Editing a nanobody against a cyanobacterial DUF4926 protein

The target is a DUF4926 domain-containing protein from Cyanobacteriota, possibly just one domain of it: MTQVSLFQWVELKHDVPNTPVKAGYQGVVLDYLNPTKTQKEPGYILEVFQDGETLDVVSVPISWVKPLSQIWGSTESASKQTA

The starting nanobody, numbered sequentially along its chain, is: QVQLQESGGGLVQPGGSLRLSCTASESLKRLNPMGWYRQISGKERELVARISLTGRYTDYSDSVKGRFTITRDNTKNTVYLQMNSLKRGDTAVYYCNAQVLRGSEVIDIWGQGTQVTVSS

Backbone model:
Amino acid sequence: MTQVSLFQWVELKHDVPNTPVKAGYQGVVLDYLNPTKTQKEPGYILEVFQDGETLDVVSVPISWVKPLSQIWGSTESASKQTA
Amino acid sequence: QVQLQESGGGLVQPGGSLRLSCTASESLKRLNPMGWYRQISGKERELVARISLTGRYTDYSDSVKGRFTITRDNTKNTVYLQMNSLKRGDTAVYYCNAQVLRGSEVIDIWGQGTQVTVSS
């Protein structure tokens, strides 16, 4: 299971019940939730996006997300920036 | 192609204040999170502060908590860093950063940097 940091982009592995958020949707981790008596797995608060807008803010178990790949070393438009 | 332009750097005495601005060439809706990093001479670039799309969530390095404040104004495509109680150790090049999601890949976008020098 891959460790995820706050403010990291992630993808959902599962539909989130009672929300419009579905498996495959992507969002940013905003906060970490400690386990509670009724929820033993730690969780994340996620801001999930659709079409560049916030779709929902949800809480999910940490096992329900996977990190997205980062493009290492790319910070500008392609070849024309003398990279 | 997103470009980030920093401004507001300069020379300031210890205890002084500066406000950095970072303006994006297009809408900030795709730029999440955004933040400020700095590079102290001879060291690796380090996080200073970052902010969520709506501005509701922020993250600060311990070295700047209570002195620096990050904000964003999506209507002006601009992110700000208010730096108060500046110390000589804050002397660095400050870089604006944004992330953009393209497909399933996260791309870092960096500004060119603005120098902040804290000296008496």

All structures here are predicted, and the effect of each edit is judged by a model rather than measured.

Round 1 changes the nanobody's Pro33 to Ser in CDR1 and Leu101 to Asp in CDR3. Predicted binding is weaker. In the starting design, Pro33 rests against the target's Phe7, and Leu101 against its Trp9, Gln26 and Leu68. The variant cannot be placed with confidence. A small polar residue or a new charge may sit badly on these largely nonpolar surfaces, but either edit could be responsible. The starting design remains the running best.

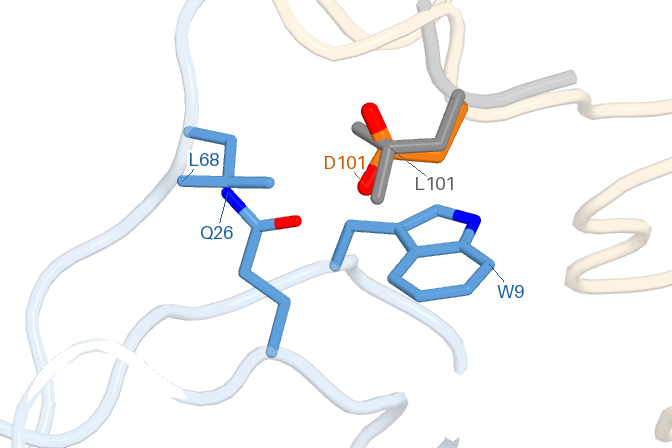
Leu101 to Asp, laid onto the earlier pose near the target's Trp9, Gln26 and Leu68, with the old side chain gray, the new one orange and target residues blue. Only one of the repeated predictions is pictured each time, with dashes for its possible hydrogen bonds; a bond that most other predictions lack is treated as absent in the text.

Round 2 tries Ser104 to Leu in CDR3. The variant is less likely to bind, by the model. Serine hydrogen bonds to the target's Gln26, whereas the leucine version has no reliable docking position. The lost hydroxyl or the added bulk may unsettle the loop. Ser104 stays.

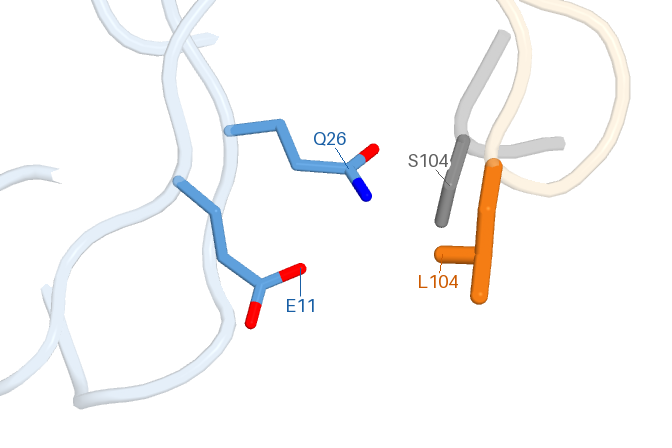
Ser104 to Leu, with the target's Glu11 and Gln26.

Round 3 pairs Asn32 to Gly in CDR1 with Leu53 to Asn in CDR2. The modelled interaction gets much stronger. Asn32 has a backbone hydrogen bond to the target's Trp9 and leans on its Phe49, while glycine only grazes them. Asn53 keeps leucine's contact with Phe49 and adds a hydrogen bond to the target's Thr54 and a backbone one to Glu47. The nanobody shifts, bringing its Pro33 and Gln99 against Trp9 and its Ser52 against the target's Leu30. Its Lys29 loses a salt bridge to the target's Glu53, and its Leu101 leaves Leu68. A compact amide plausibly suits this partly polar spot, and glycine may make room for the shift, though the round cannot divide the credit. Both edits enter the running best.

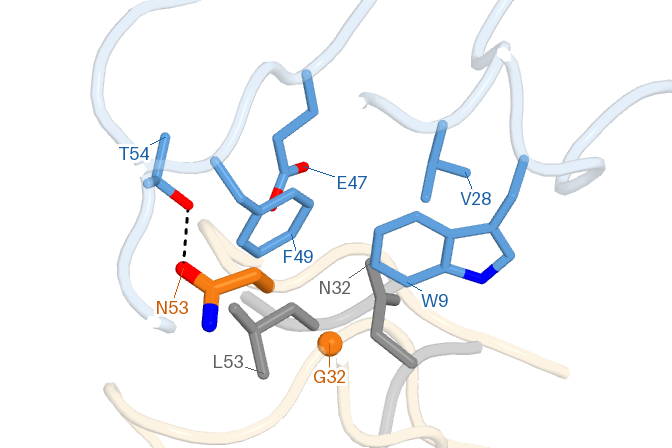
Leu53 to Asn and Asn32 to Gly, with the target's Trp9, Val28, Glu47, Phe49 and Thr54.

Round 4 makes Val100 to Arg and Ile107 to Val, both in CDR3. Predicted binding is about the same. The pose moves, but position 100 has no lasting contact with either side chain, and position 107 goes from none to a faint touch on the target's Gln81. Neither seems to carry much of the interface, and neither edit is kept.

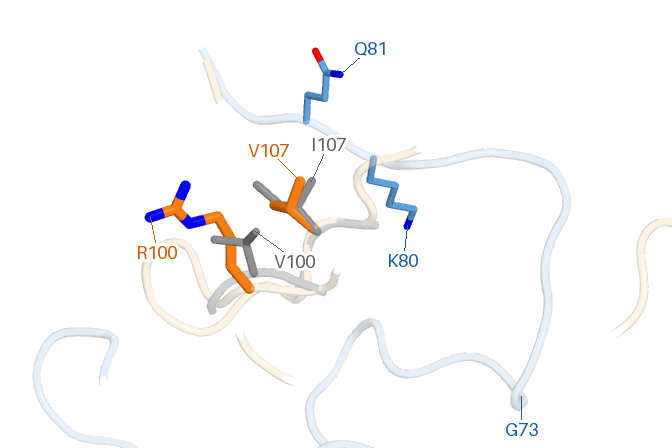
Ile107 to Val and Val100 to Arg, with the target's Gly73, Lys80 and Gln81.

Round 5 combines Val100 to Arg with Leu101 to Asn in CDR3. The design ranks about level with the running best. Arg100 just brushes the target's Trp9. Asn101 stays against that ring and replaces leucine's packing on the target's Gln26 with a hydrogen bond. In the shifted pose, the nanobody's Gly103 also bonds to Gln26 through its backbone, and its Val106 meets the target's Leu68. The extra contacts bring no clear gain, so the edits are set aside.

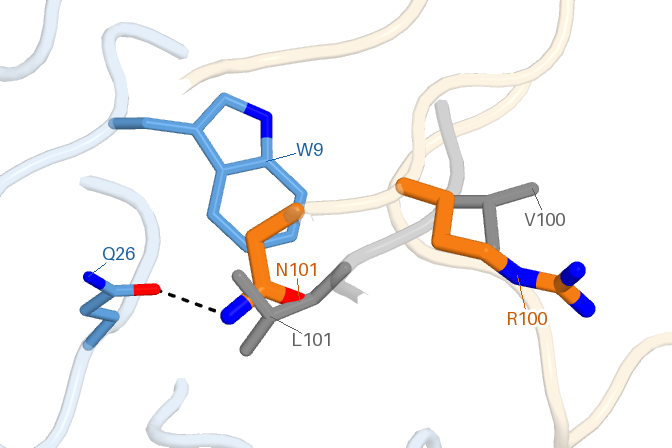
Leu101 to Asn and Val100 to Arg near the target's Trp9 and Gln26, with the old binder laid onto the new pose.

Round 6 takes Leu101 to Asn alone. The modelled interaction is essentially unchanged. The pose adjusts, and asparagine again lies against the target's Trp9 and hydrogen bonds to its Gln26. That bond may make up for the lost nonpolar surface, so a neutral polar residue appears acceptable here. The running best keeps Leu101.

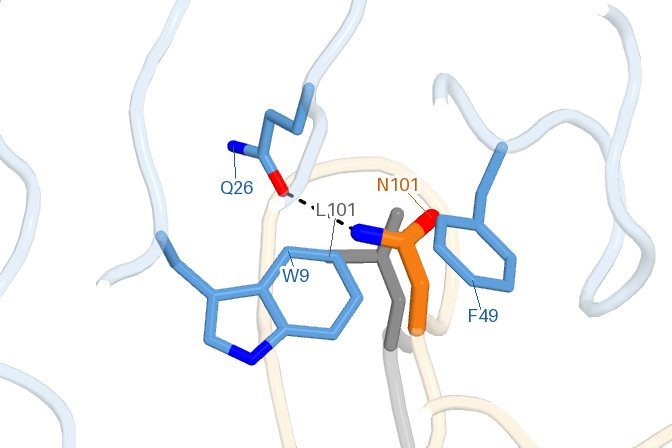
Leu101 to Asn, with the target's Trp9, Gln26 and Phe49.

Round 7 changes Gly32 to His in CDR1 and Asn53 to Arg in CDR2. The result is a poorer predicted binder. Histidine makes fuller contact with the target's Trp9 and Phe49 than glycine does. Arginine keeps the hydrogen bond to the target's Thr54 but gives up Phe49 and the backbone bond to Glu47. As the nanobody moves, its Ser52 comes off the target's Leu30 and its Gln99 off Trp9. Either larger side chain could be displacing the loops, and both are dropped.

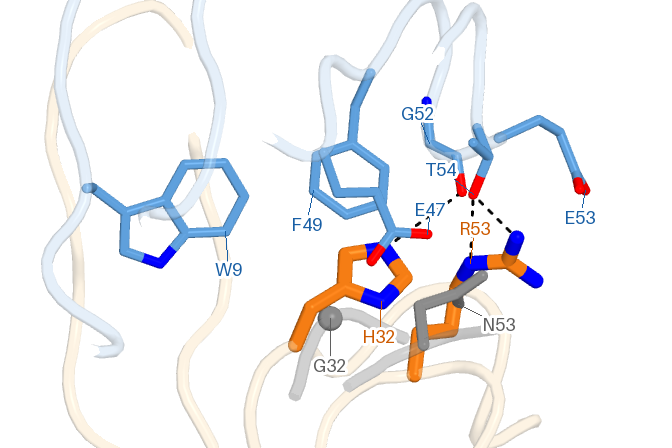
Asn53 to Arg and Gly32 to His, with the target's Trp9, Glu47, Phe49 and Thr54.

Round 8 tests Asn53 to Phe in CDR2. It ranks lower. Phenylalanine retains the backbone bond to the target's Glu47, but only rests against Thr54, with no hydrogen bond, and loses Phe49. The shifted pose adds contact between the nanobody's Glu105 and the target's Ile71. This single edit suggests that asparagine's small size and polar tip fit better than a ring, even beside an aromatic target residue. Asn53 stays.

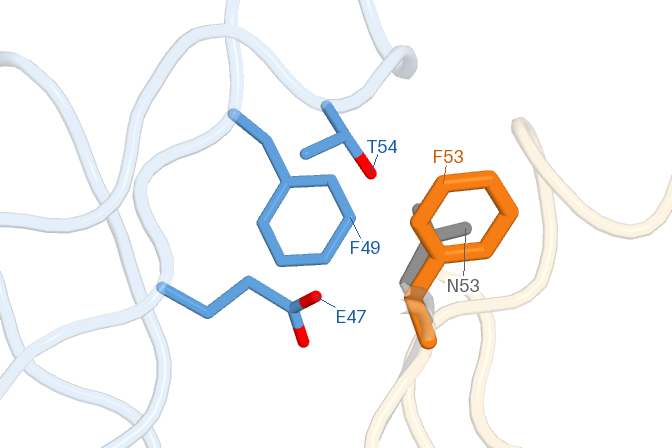
Asn53 to Phe, with the target's Glu47, Phe49 and Thr54.

Round 9 brings Ser52 to Asp in CDR2 and Asp108 to Asn in CDR3. Predicted binding is stronger. The pose shifts, and Asp52 keeps serine's contacts with the target's Phe7 and Leu30 while also reaching Glu47. Position 108, previously without a stable contact, now skims the target's Ala78. The contacts do not readily explain the gain, since Asp52 and Glu47 are both negative and would normally repel. Fuller packing at 52 or the removal of charge at 108 might contribute. Both edits are carried forward.

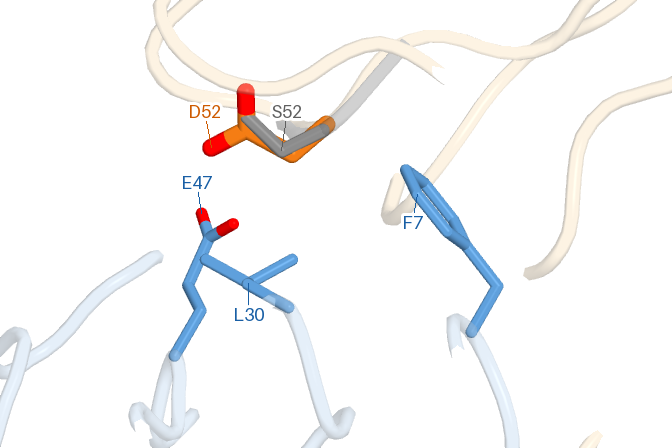
Ser52 to Asp, with the target's Phe7, Leu30 and Glu47.

Round 10 changes Asp52 to Leu in CDR2 and Asn108 to Val in CDR3. This design is far less likely to bind, by the model. No dependable pose emerges, although leucine removes the like charge beside the target's Glu47 and might seem a natural partner for Phe7 and Leu30. Position 52 is the likelier cause, as Asn108 only skims the target's Ala78, but the edits are not separated. Neither is kept.

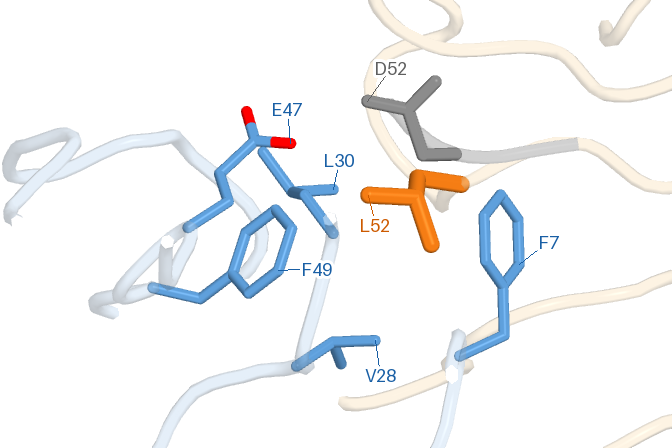
Asp52 to Leu, with the target's Phe7, Val28, Leu30, Glu47 and Phe49.

Round 11 makes Arg30 to Thr in CDR1 and Thr58 to Trp in CDR2. The ranking hardly moves. In a shifted pose, Thr30 still touches the target's Glu53 but lacks arginine's salt bridge, and Trp58 is as marginal to the target's Phe7 as threonine is. The salt bridge looks dispensable, perhaps because water competes for such charges. The running best is unchanged.

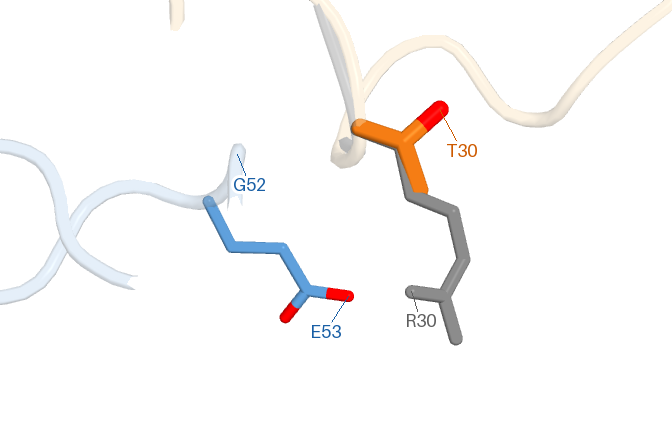
Arg30 to Thr near the target's Gly52 and Glu53, with the old binder laid onto the new pose.

Round 12 returns two CDR2 residues to their starting identities, Asp52 to Ser and Asn53 to Leu. The modelled interaction gets much weaker. Ser52 holds the target's Phe7 and Leu30 but no longer reaches Glu47. Leu53 keeps the backbone bond to Glu47, loses Phe49, and touches the target's Thr54 without a hydrogen bond. Gly32 and Asn108 are still present, so they cannot sustain the earlier gains by themselves. Asp52 and Asn53 stay.

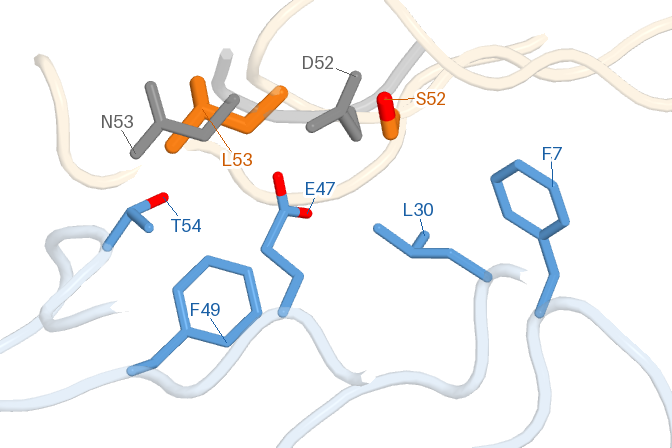
Asn53 to Leu and Asp52 to Ser, with the target's Phe7, Leu30, Glu47, Phe49 and Thr54.

Round 13 tries Ile51 to Lys and Tyr57 to Phe, both in CDR2. The variant is about as likely to bind, by the model. Position 51 only grazes the target's Phe7 either way. With the pose shifted, Phe57 preserves tyrosine's contacts with the target's Leu30 and Ile45 and loses Asp31. The ring therefore seems to matter more than the hydroxyl. The edits are not adopted.

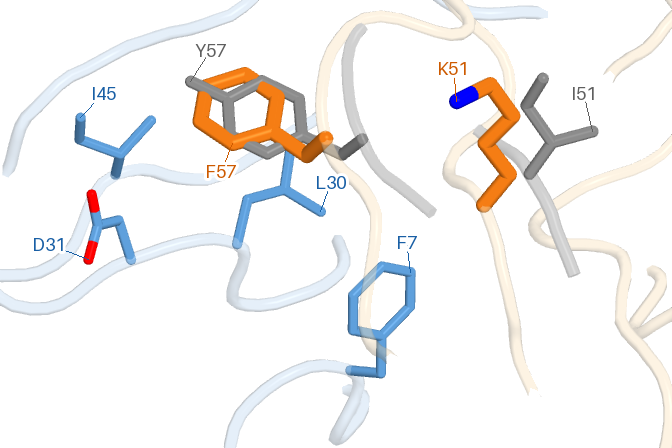
Tyr57 to Phe and Ile51 to Lys, with the target's Phe7, Leu30, Asp31 and Ile45.

Round 14 changes Arg50 to Pro and Asp52 to Trp in CDR2. Predicted binding is far weaker. In the running best, Arg50 lies against the target's Phe7 and hydrogen bonds to the backbone of its Leu6, while Asp52 sits among Phe7, Leu30 and Glu47. The model finds no convincing placement for the variant. Proline may distort the nanobody's strand and tryptophan may be too large for the space, and either could suffice. Both are discarded.

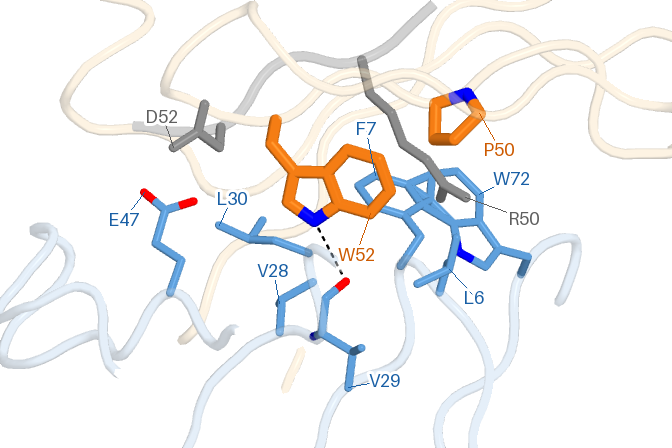
Asp52 to Trp and Arg50 to Pro, with target residues including Leu6, Phe7, Leu30 and Glu47.

Round 15 pairs Lys29 to Arg in CDR1 with Asn53 to Leu in CDR2. It ranks much lower. Both residues at 29 make only glancing contact with the target's Gly52 and Glu53. The pose shifts, and Leu53 is left resting on the target's Thr54, without asparagine's hydrogen bonds or its contact with Phe49. Taken with rounds 8 and 12, this points to the loss of Asn53 as the probable cause. Neither edit is kept.

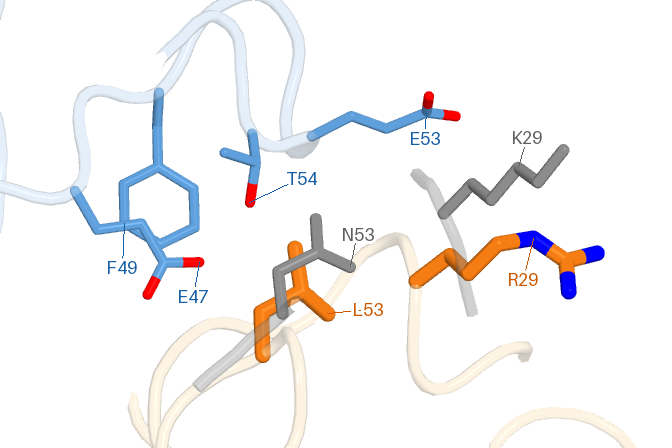
Asn53 to Leu and Lys29 to Arg, with the target's Glu47, Phe49, Glu53 and Thr54.

Round 16 makes Ile51 to Gln in CDR2 and Gly103 to Thr in CDR3. There is no clear change in predicted binding. Position 51 remains at the fringe of the target's Phe7, and Thr103 loses glycine's light touch on the target's Gln26. In the shifted pose, the nanobody's Ser104 hydrogen bonds to Gln26, and the backbone of its Val106 pairs with that of the target's Gln70 and Trp72. These new bonds yield no net benefit, and the running best stands.

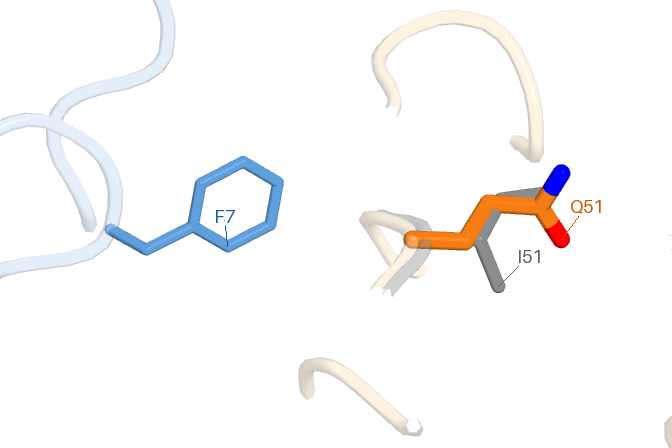
Ile51 to Gln, with the target's Phe7.

Round 17 takes Ile107 to Val alone in CDR3. It is an equally good predicted binder, or nearly so. Neither side chain engages the target consistently, so removing one carbon presumably costs little, in line with round 4. Ile107 stays.

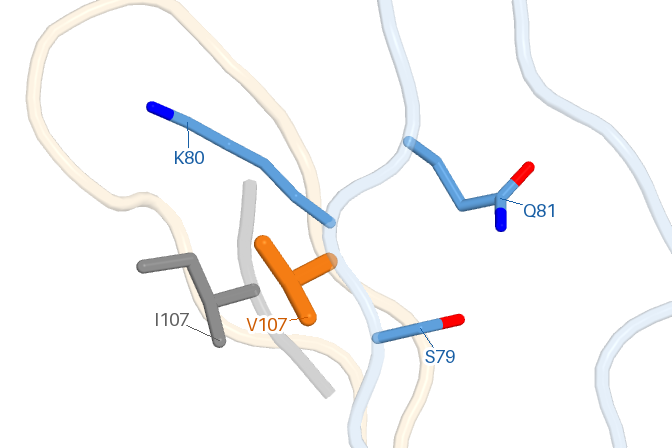
Ile107 to Val, with the target's Ser79, Lys80 and Gln81.

Round 18 changes Pro33 to Ile in CDR1. The modelled interaction gets stronger. Isoleucine meets the same target residues as proline: Phe7, Trp9 and Val28. Its larger, branched side chain may fill this hydrophobic patch more snugly, and losing the proline ring may free the backbone. The pose shifts so that the nanobody's Tyr57 reaches Phe7 and its Leu101 reaches the target's Phe49, while its Arg50 loses the hydrogen bond to the target's Leu6. The edit is kept.

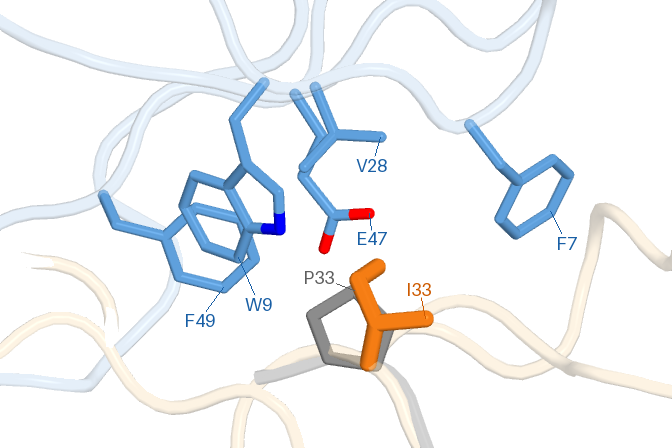
Pro33 to Ile near the target's Phe7, Trp9, Val28, Glu47 and Phe49, with the old binder laid onto the new pose.

This design is the overall best, a far better predicted binder than the start, with a confidently modelled interface. It carries Asn32 to Gly, Pro33 to Ile, Ser52 to Asp, Leu53 to Asn and Asp108 to Asn.

Its sequence is: QVQLQESGGGLVQPGGSLRLSCTASESLKRLGIMGWYRQISGKERELVARIDNTGRYTDYSDSVKGRFTITRDNTKNTVYLQMNSLKRGDTAVYYCNAQVLRGSEVINIWGQGTQVTVSS

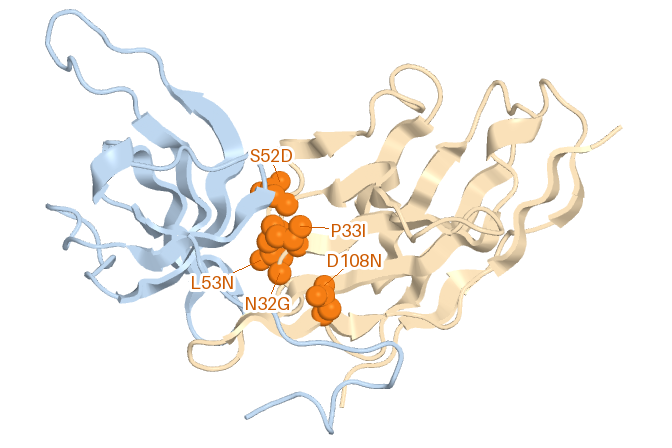
The whole final complex, with the target pale blue, the binder pale orange and the side chains that differ from the start as orange spheres.

The predictions favor a binder that covers the target's hydrophobic strand residues Phe7, Trp9, Val28, Leu30 and Phe49 while meeting the polar groups beside them. The best-supported choices on the nanobody are a branched hydrophobic residue, isoleucine, at 33 and a compact amide, asparagine, at 53, where it touches Phe49 and hydrogen bonds to the target's Thr54. Aspartate at 52 is favored despite the target's nearby Glu47, although it, Gly32 and Asn108 are never tested alone. The nanobody's Arg50, Asp59 and an aromatic ring at 57 surround Phe7. Its Gln99 and Val106 contact Trp9, as does position 101, which accepts leucine or asparagine. The backbone of Val106 and Asn108 pairs with the target's Trp72.

The predictions argue against phenylalanine or leucine at the nanobody's position 53, and against leucine at 104, tested only in the starting design. Arginine at 53, leucine or tryptophan at 52, proline at 50, histidine at 32, serine at 33 and aspartate at 101 also warrant caution, though each appears only in a paired edit. The substitutions tried at 30, 51, 58, 100, 103 and 107 make little predicted difference, and salt bridges to the target's Glu53 appear optional.